Student: The target is the lasso peptide biosynthesis B2 protein from Actinomycetes, possibly just one domain of it: MQLPERRRAGTLIDRSMARGAVAAAHVIARLPPTRMRTVLSLLAARARPAPATTVTHAHSLVVAVSSYCAGWRGCLPRAIAVGLICRCSGTWPEWAAGVRATPPFAAHAWVVADGAIVGEPGGSTAFRALMRVPPGRSTAPELR

The starting nanobody, numbered sequentially along its chain, is: EVQLVESGGGLVQAGGSLRLSCVASGIILSWNFTAWYRQPPGNERDWVATIDNERIQYADSVKGRFTVSRDNAKNTLYLQMNSLEPEDTATYYCWDLFFNIWGQGTLVTVSS

Predicted complex (target, then binder):
């Protein structure tokens, strides 16, 4: 069976790791926003910024193993799962949650690598961040 | 359980004022994105105003007449409505973005 996304989804070990990350992401996604921020900040605390290739690969694994995370309603656990996969290699993307910039208002969550949103439709101006969790080893706080 | 309860609606004459309250339980409004909407009789819900930690926004139809505020100690969102017009007659709802929940609504009727 040959589907481009499934051929890029990684090894059995990669997919097993992604399934674990998705399961953990669903648990974290049920937390109140204050506690969720705390948990994600602890995960990011000693992590280096994730390169765009790492984040893109993590995103492809998450959508390959979880149809819920592949859909529009799954943006929150999707973004958390991508972060968790990156954390397994000592990295973290810039994680964000927020709202559409104009009405109709709707919640969204996403990840950023190398200054660009990864794996979400629309440009960076479509959303306004209400919560950000950057990698903890950033050396340029003015860019936060 | 997370709940929003609106109150303060009633009958008021045109030109009058009314203050609506939305009391939240199970959430902290001070860092959330919350909004007022209204549903005129026989019509769809329309956006009125939003508030979060960074800014407050208003629909053009209510700018200058309506003011949103909140009391973080009481987990309460307020909508002060001044210079009311019959077109402001609607059921008013508060809405929380992160939990995607609505209150039951409070009816405001503005008579001429």
């Amino acid at each position: 069976m040959q589907l481009p996304e499934r051929r890029r989804a990684g090894t059995l070990i990669d997919r097993s790791m992604a399934r674990g990350a998705v399961a953990a992401a669903h648990v974290i996604a049920r937390l109140p926003p204050t506690r969720m921020r705390t948990v994600l900040s602890l995960l990011a605390a000693r992590a280096r910024p994730a390169p765009a290739t790492t984040v893109t690969h993590a995103h492809s694994l998450v959508v390959a193993v979880s149809s819920y995370c592949a859909g529009w309603r799954g943006c929150l656990p999707r973004a958390i799962a991508v972060g968790l996969i990156c954390r397994c290699s000592g990295t973290w993307p810039e994680w964000a949650a927020g709202v559409r910039a104009t009405p109709p208002f709707a919640a969204h969550a996403w990840v950023v690598a190398d200054g660009a949103i990864v794996g979400e439709p629309g440009g960076s101006t479509a959303f306004r961040a209400l919560m950000r969790v950057p990698p903890g080893r950033s050396t340029a706080p003015e860019l936060r | 359980e997370v709940q929003l309860v609106e109150s303060g609606g009633g009958l008021v004459q045109a030109g009058g004022s009314l203050r609506l309250s939305c009391v939240a339980s199970g959430i902290i409004l001070s860092w959330n994105f919350t909004a007022w909407y209204r549903q005129p009789p026989g019509n769809e819900r329309d956006w009125v105003a939003t508030i979060d930690n960074e800014r407050i926004q208003y629909a053009d139809s209510v700018k200058g007449r309506f003011t949103v505020s909140r009391d973080n100690a009481k987990n309460t969102l307020y909508l002060q409505m001044n210079s009311l017009e019959p077109e402001d007659t609607a059921t008013y709802y508060c809405w929380d973005l992160f939990f995607n929940i609505w209150g039951q609504g409070t009816l405001v009727t503005v008579s001429s």

Tutor: Plausible as they may seem, all the structures and binding effects here are computed, not measured.

Student: The first step combines W31N, D52E and F98L in the binder. Trp31 in CDR1 rests on the target's Pro33 and Thr34, Asp52 in CDR2 forms a salt bridge with Arg128 and touches Leu130, and Phe98 in CDR3 meets Pro33. Do these mutations improve binding?

Tutor: No, predicted binding is worse than for the parent, our best design so far. No reliable pose emerges. Removing two aromatic side chains near the target's Pro33 may cost packing, but their effects can't be separated.

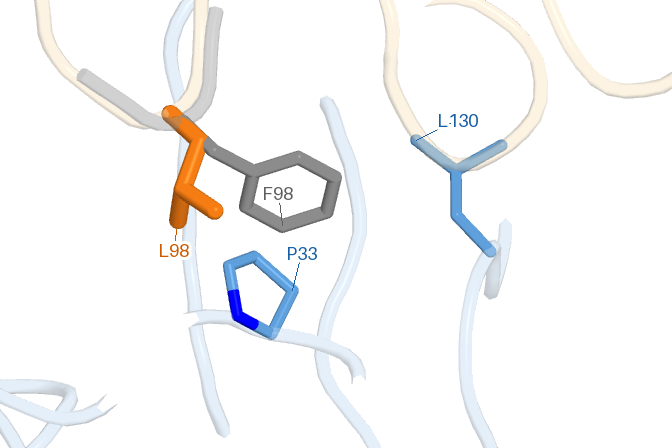
F98L overlaid on the parent's pose near Pro33 and Leu130, with the old side chain gray, the new one orange and target residues blue. Throughout, dashed lines are the polar contacts of just the one model drawn; the text follows the consensus of the predictions, so the two can differ.

Student: Next, W31N and D52E come with R55K. The binder's Arg55, in CDR2, lies against the target's Arg128 despite their like charges. Is this likely to hurt the interaction?

Tutor: Yes, it likely does, and the placement is uncertain. Lysine keeps the positive charge, so any repulsion would remain.

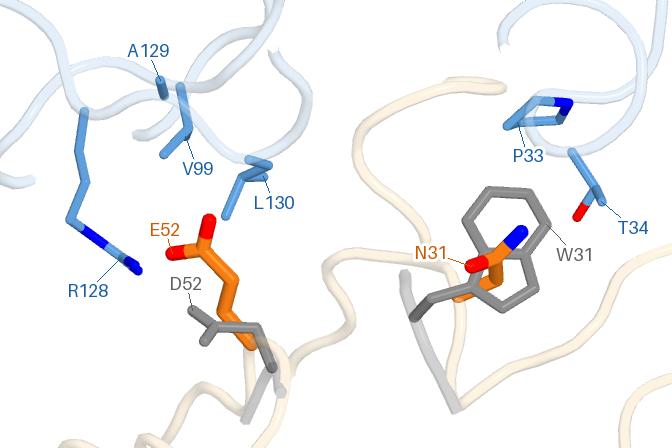
W31N and D52E overlaid on the parent's pose near the target's Pro33, Thr34, Arg128 and Leu130.

Student: True or false: I28T, I56L and F99Y would boost affinity. The binder's Ile28 grazes the target's Thr34, Ile56 has no lasting contact, and Phe99 in CDR3 sits on Pro33.

Tutor: False; predicted affinity goes down, with no dependable pose. These are modest changes, and the old contacts don't explain the loss.

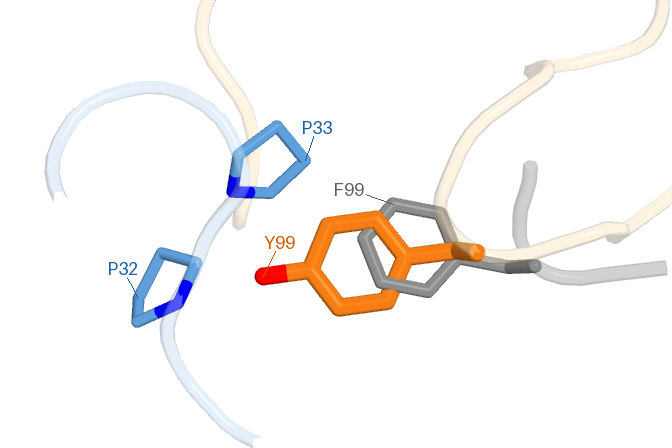
F99Y beside the target's Pro32 and Pro33.

Student: How would binding shift with D52Y, L97A and F99D? The binder's Leu97, in CDR3, lies against the target's Val99, Ala106 and Ala107, while Asp52 pairs with Arg128 and Phe99 covers Pro33.

Tutor: It would likely weaken, and the pose is unresolved. Tyrosine can't form the salt bridge, and aspartate is a poor partner for a proline ring. Either could be responsible.

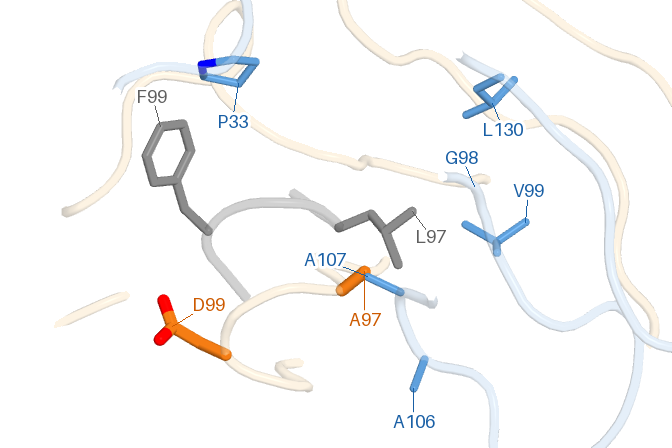
L97A and F99D near the target's Pro33, Val99, Ala106 and Ala107.

Student: Should F33L with R55Y and L97S be considered a gain-of-binding variant? The binder's Phe33, in CDR1, nestles against the target's Val99, Phe105 and Leu130. Arg55 borders Arg128, and Leu97 also touches Val99.

Tutor: No, it is predicted to lose binding and has no clear pose. Two side chains facing a hydrophobic patch shrink together, which may leave it poorly covered.

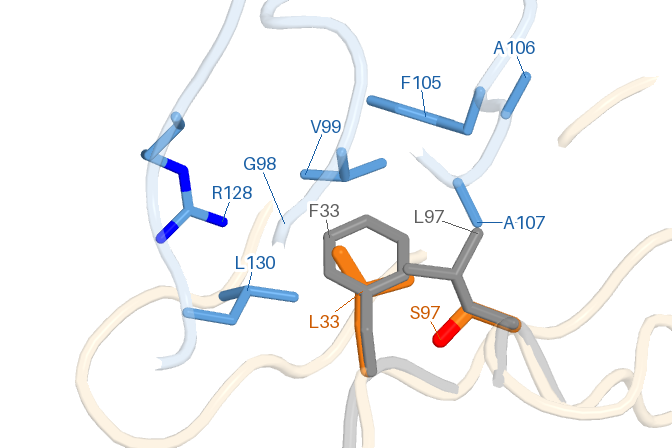
L97S and F33L overlaid on the parent's pose near the target's Val99, Phe105, Ala106 and Leu130.

Student: True or false: W31Q, D52Q and F98R would outperform the parent. They replace two aromatics on the target's Pro33 and the acid facing its Arg128.

Tutor: False, the variant is expected to underperform, with no trustworthy placement. Glutamine removes the charge pairing, and arginine brings a charge to a nonpolar contact, though neither is tested alone.

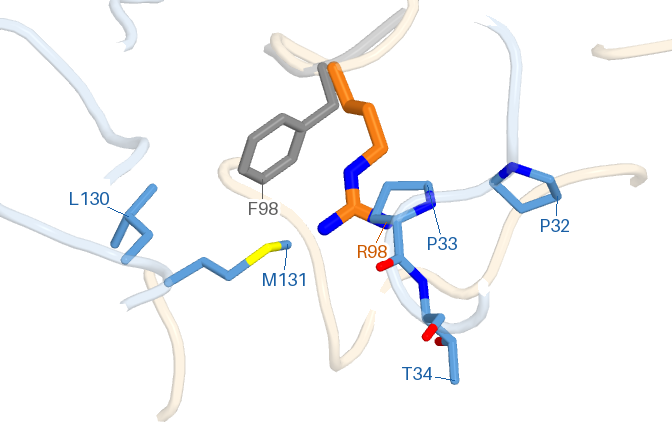
F98R overlaid on the parent's pose near the target's Pro32, Pro33, Thr34 and Met131.

Student: Does W31N by itself, replacing the tryptophan on the target's Pro33 and Thr34, improve binding?

Tutor: No, it makes predicted binding worse and leaves the pose uncertain. This parent seems to rely on the broad indole ring, which a small polar asparagine can't replace. That may also contribute to the earlier losses involving Trp31.

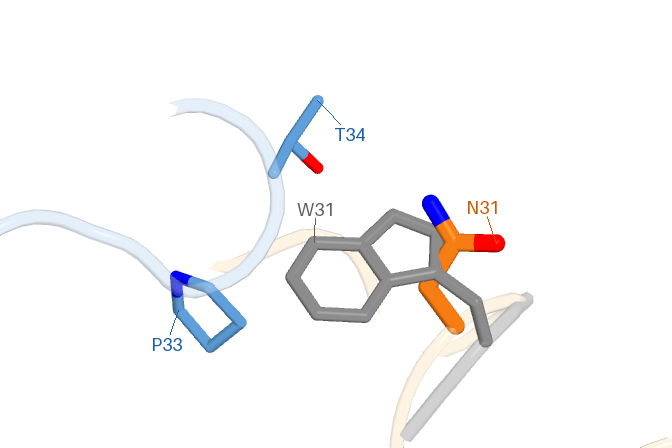
W31N overlaid on the parent's pose beside the target's Pro33 and Thr34.

Student: Would D52P, R55S and F99Y hurt the interaction? The first two positions face the target's Arg128, and the third its Pro33.

Tutor: Yes, probably, and no convincing pose appears. Serine removes a like charge, but proline gives up the salt bridge and restricts the CDR2 backbone, perhaps outweighing any relief.

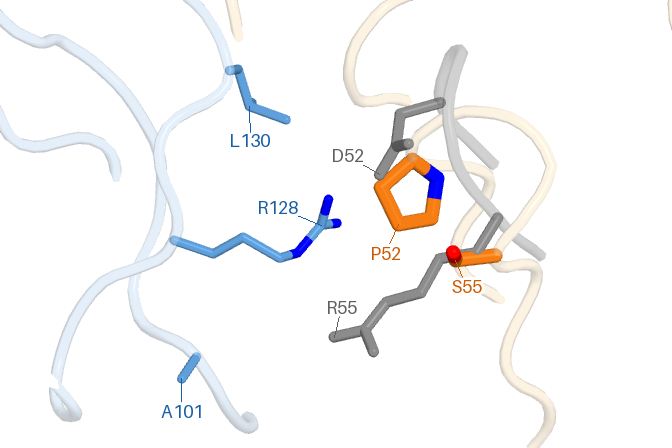
D52P and R55S overlaid on the parent's pose near the target's Ala101, Arg128 and Leu130.

Student: True or false: S30E would raise affinity. The binder's Ser30, in CDR1, makes no consistent contact with the target.

Tutor: False; computed affinity falls, and the placement becomes doubtful. The contacts offer no explanation.

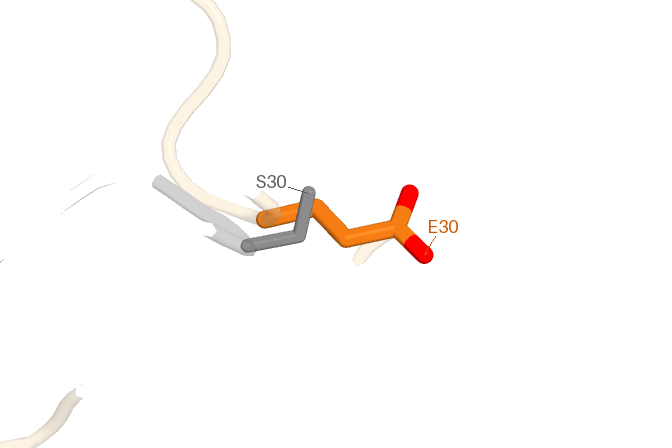
S30E, with no target residue near enough to be drawn.

Student: How would binding shift with L97A alone, shortening the side chain against the target's Val99, Ala106 and Ala107?

Tutor: It would probably strengthen, so this becomes the parent. Ala97 only brushes Val99, Ala107 and Leu130, but the pose shifts. The binder's framework Tyr37 gains a hydrogen bond to the backbone of the target's Phe105, and its Trp95 now reaches Ala106 and Ala107. Asp52 loses its contact with Leu130. Leucine's bulk may have kept those new contacts from forming, and the earlier variants with a small residue here probably suffered from their other mutations.

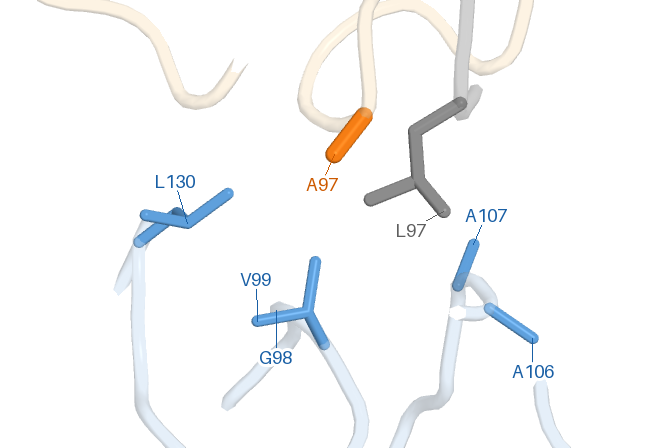
L97A near the target's Val99, Ala106, Ala107 and Leu130.

Student: Is F33M with A97F and F99Q a gain-of-binding variant? The binder's Phe33 still meets the target's Val99, Phe105 and Leu130, Ala97 skims that patch, and Phe99 lies on Pro33.

Tutor: No, the predicted loss is large, with no reliable pose. Phenylalanine may crowd the space at 97 while rings disappear from two other contacts, but the blame can't be divided.

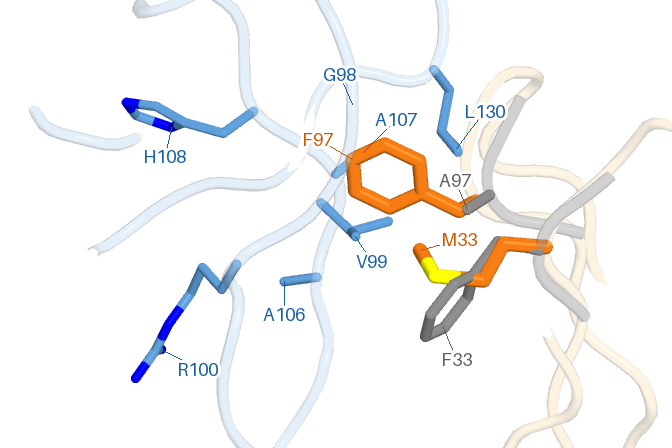
F33M and A97F overlaid on the parent's pose near the target's Val99, Ala106, Ala107 and Leu130.

Student: True or false: W31N, F98L and F99Y would outperform the parent. In this pose the binder's Trp31 has no lasting contact, Phe98 touches the target's Pro33 and Met131, and Phe99 touches Pro33.

Tutor: True, it is predicted to, and all three carry forward. Leu98 and Tyr99 keep those contacts, as suits a hydrophobic side chain and an aromatic ring, while Asn31 makes none. W31N hurt before, but the shifted pose seems to have made the tryptophan dispensable. The contacts don't reveal which mutation brings the gain.

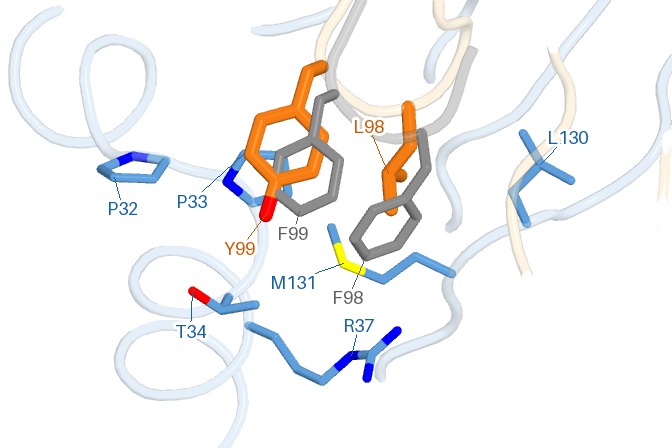
F98L and F99Y near the target's Pro32, Pro33, Thr34 and Met131.

Student: Do F33P, L98I and Y99N improve binding? The binder's Phe33 covers the target's Val99, Phe105 and Leu130, while Leu98 and Tyr99 share Pro33.

Tutor: No, predicted binding is far worse, and the pose is unresolved. Proline and asparagine each remove a ring, so packing may suffer on both patches.

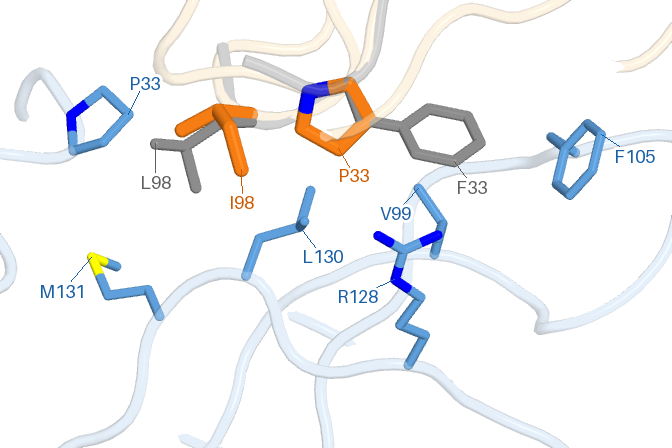
L98I and F33P overlaid on the parent's pose near the target's Pro33, Val99, Phe105 and Leu130.

Student: Are Q57F, W95Y and Y99I likely to hurt? The binder's Gln57, in CDR2, grazes the target's Phe105. Trp95, in CDR3, spans Phe105, Ala106 and Ala107, and Tyr99 meets Pro33.

Tutor: Yes, they likely hurt a great deal, leaving no clear placement. Tyrosine may be too small to cover that loop as tryptophan does, although the other mutations could matter as much.

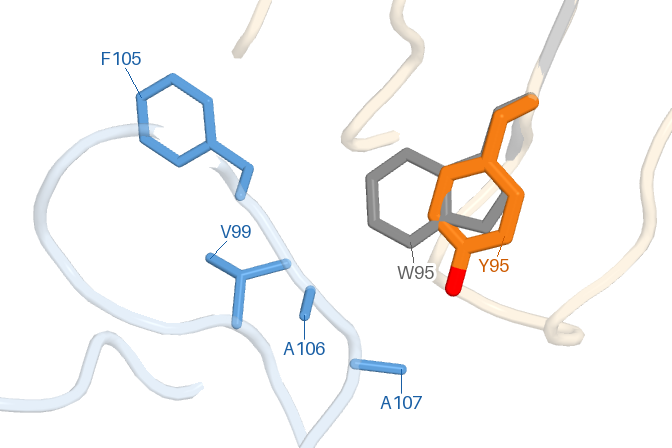
W95Y overlaid on the parent's pose near the target's Val99, Phe105, Ala106 and Ala107.

Student: True or false: F33V, L98F and Y99K would boost affinity. These again change the binder's contacts with the target's Val99, Phe105 and Leu130, and with Pro33 and Met131.

Tutor: False; predicted affinity drops sharply, with no dependable pose. Phenylalanine at 98 was accommodated in earlier parents, so the short valine and the charged lysine are likelier causes.

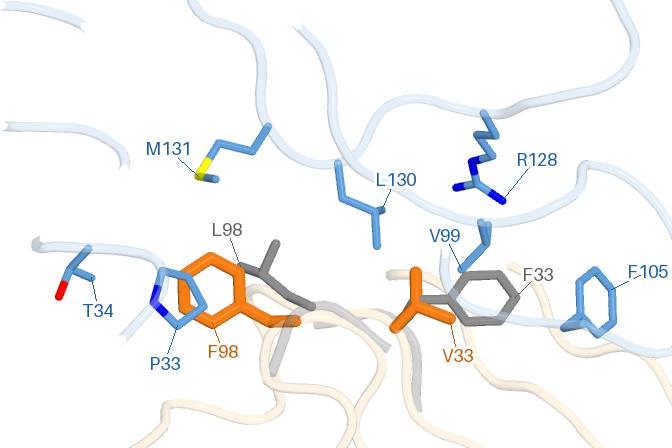
L98F and F33V overlaid on the parent's pose near the target's Pro33, Phe105, Leu130 and Met131.

Student: How would binding shift with I28N, D52E and N53G? The binder's Asp52 pairs with the target's Arg128, while Ile28 in CDR1 and Asn53 in CDR2 have no regular contact.

Tutor: It would probably strengthen, making this the parent. Glu52 keeps the salt bridge, and Asn28 and Gly53 stay clear of the target. A longer acid or a more flexible loop might suit the pairing, but the contacts don't settle it. Earlier, D52E came only alongside W31N, when the tryptophan still seemed to matter.

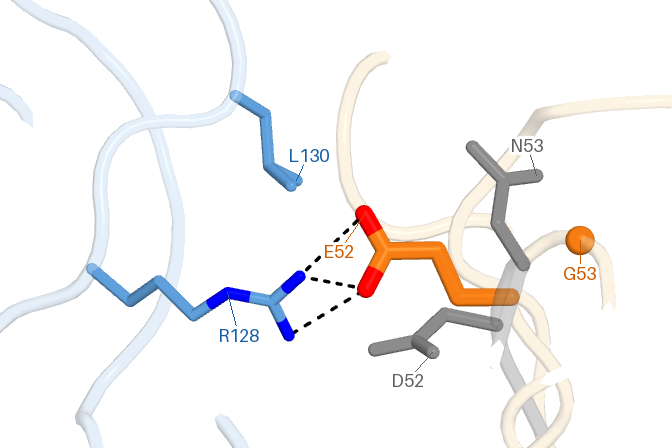
D52E and N53G near the target's Arg128 and Leu130.

Student: Should F33L alone be considered a gain-of-binding variant? It replaces the binder's ring against the target's Val99, Phe105 and Leu130.

Tutor: No, it is predicted to lose heavily, and no reliable pose remains. Leucine is hydrophobic too, so the patch probably needs phenylalanine's size and flat shape. That fits the losses in variants carrying methionine, proline or valine here.

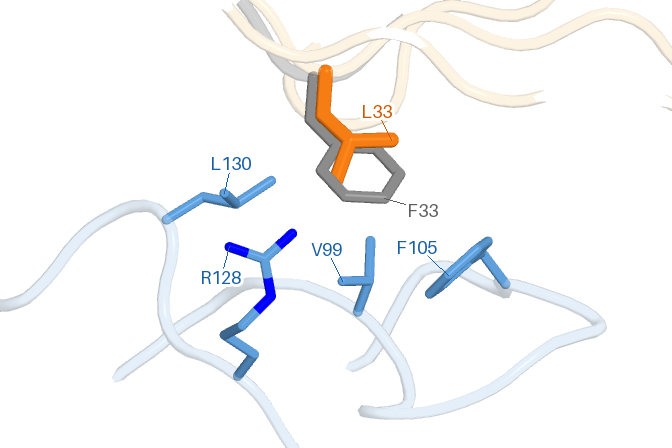
F33L near the target's Val99, Phe105, Arg128 and Leu130.

Student: Which design comes out best overall?

Tutor: The one carrying I28N, W31N, D52E, N53G, L97A, F98L and F99Y. It is predicted to bind far better than the start, though its interface is modelled with only moderate confidence: EVQLVESGGGLVQAGGSLRLSCVASGINLSNNFTAWYRQPPGNERDWVATIEGERIQYADSVKGRFTVSRDNAKNTLYLQMNSLEPEDTATYYCWDALYNIWGQGTLVTVSS

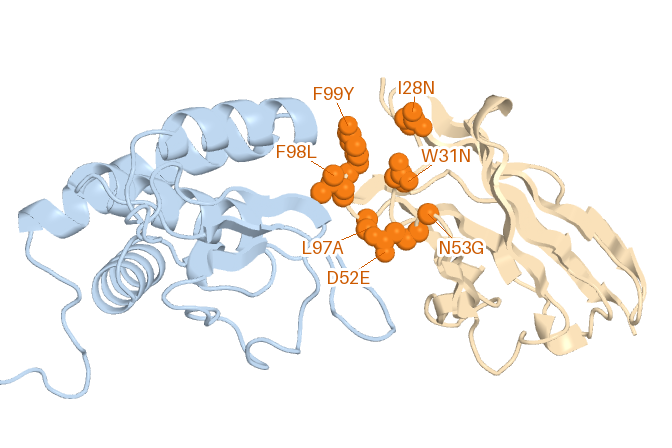
The final complex, with the target pale blue, the binder pale orange and side chains that differ from the start as orange spheres.

Student: What does this target want from a binder?

Tutor: The predictions favor aromatic packing around the target's Phe105. The binder's Phe33 covers it along with Val99 and Leu130, Trp95 extends across Ala106 and Ala107, and framework Trp47 meets Pro103 and Phe105. Tyr37 hydrogen-bonds to the Phe105 backbone, and Asn100 rests on Ala107. A small alanine at 97 appears to make room for this arrangement.

On either side, they favor an acid at binder position 52 for the target's Arg128, and a hydrophobic residue at 98 with an aromatic at 99 against its helical Pro33. The binder's Arg55 remains near Arg128, and no step shows that replacing it helps.

Above all, they argue against replacing Phe33. Avoid bulk at 97 too, and be wary of shrinking Trp95, removing the charge at 52 or losing the ring at 99, though those three warnings rest only on combined mutations.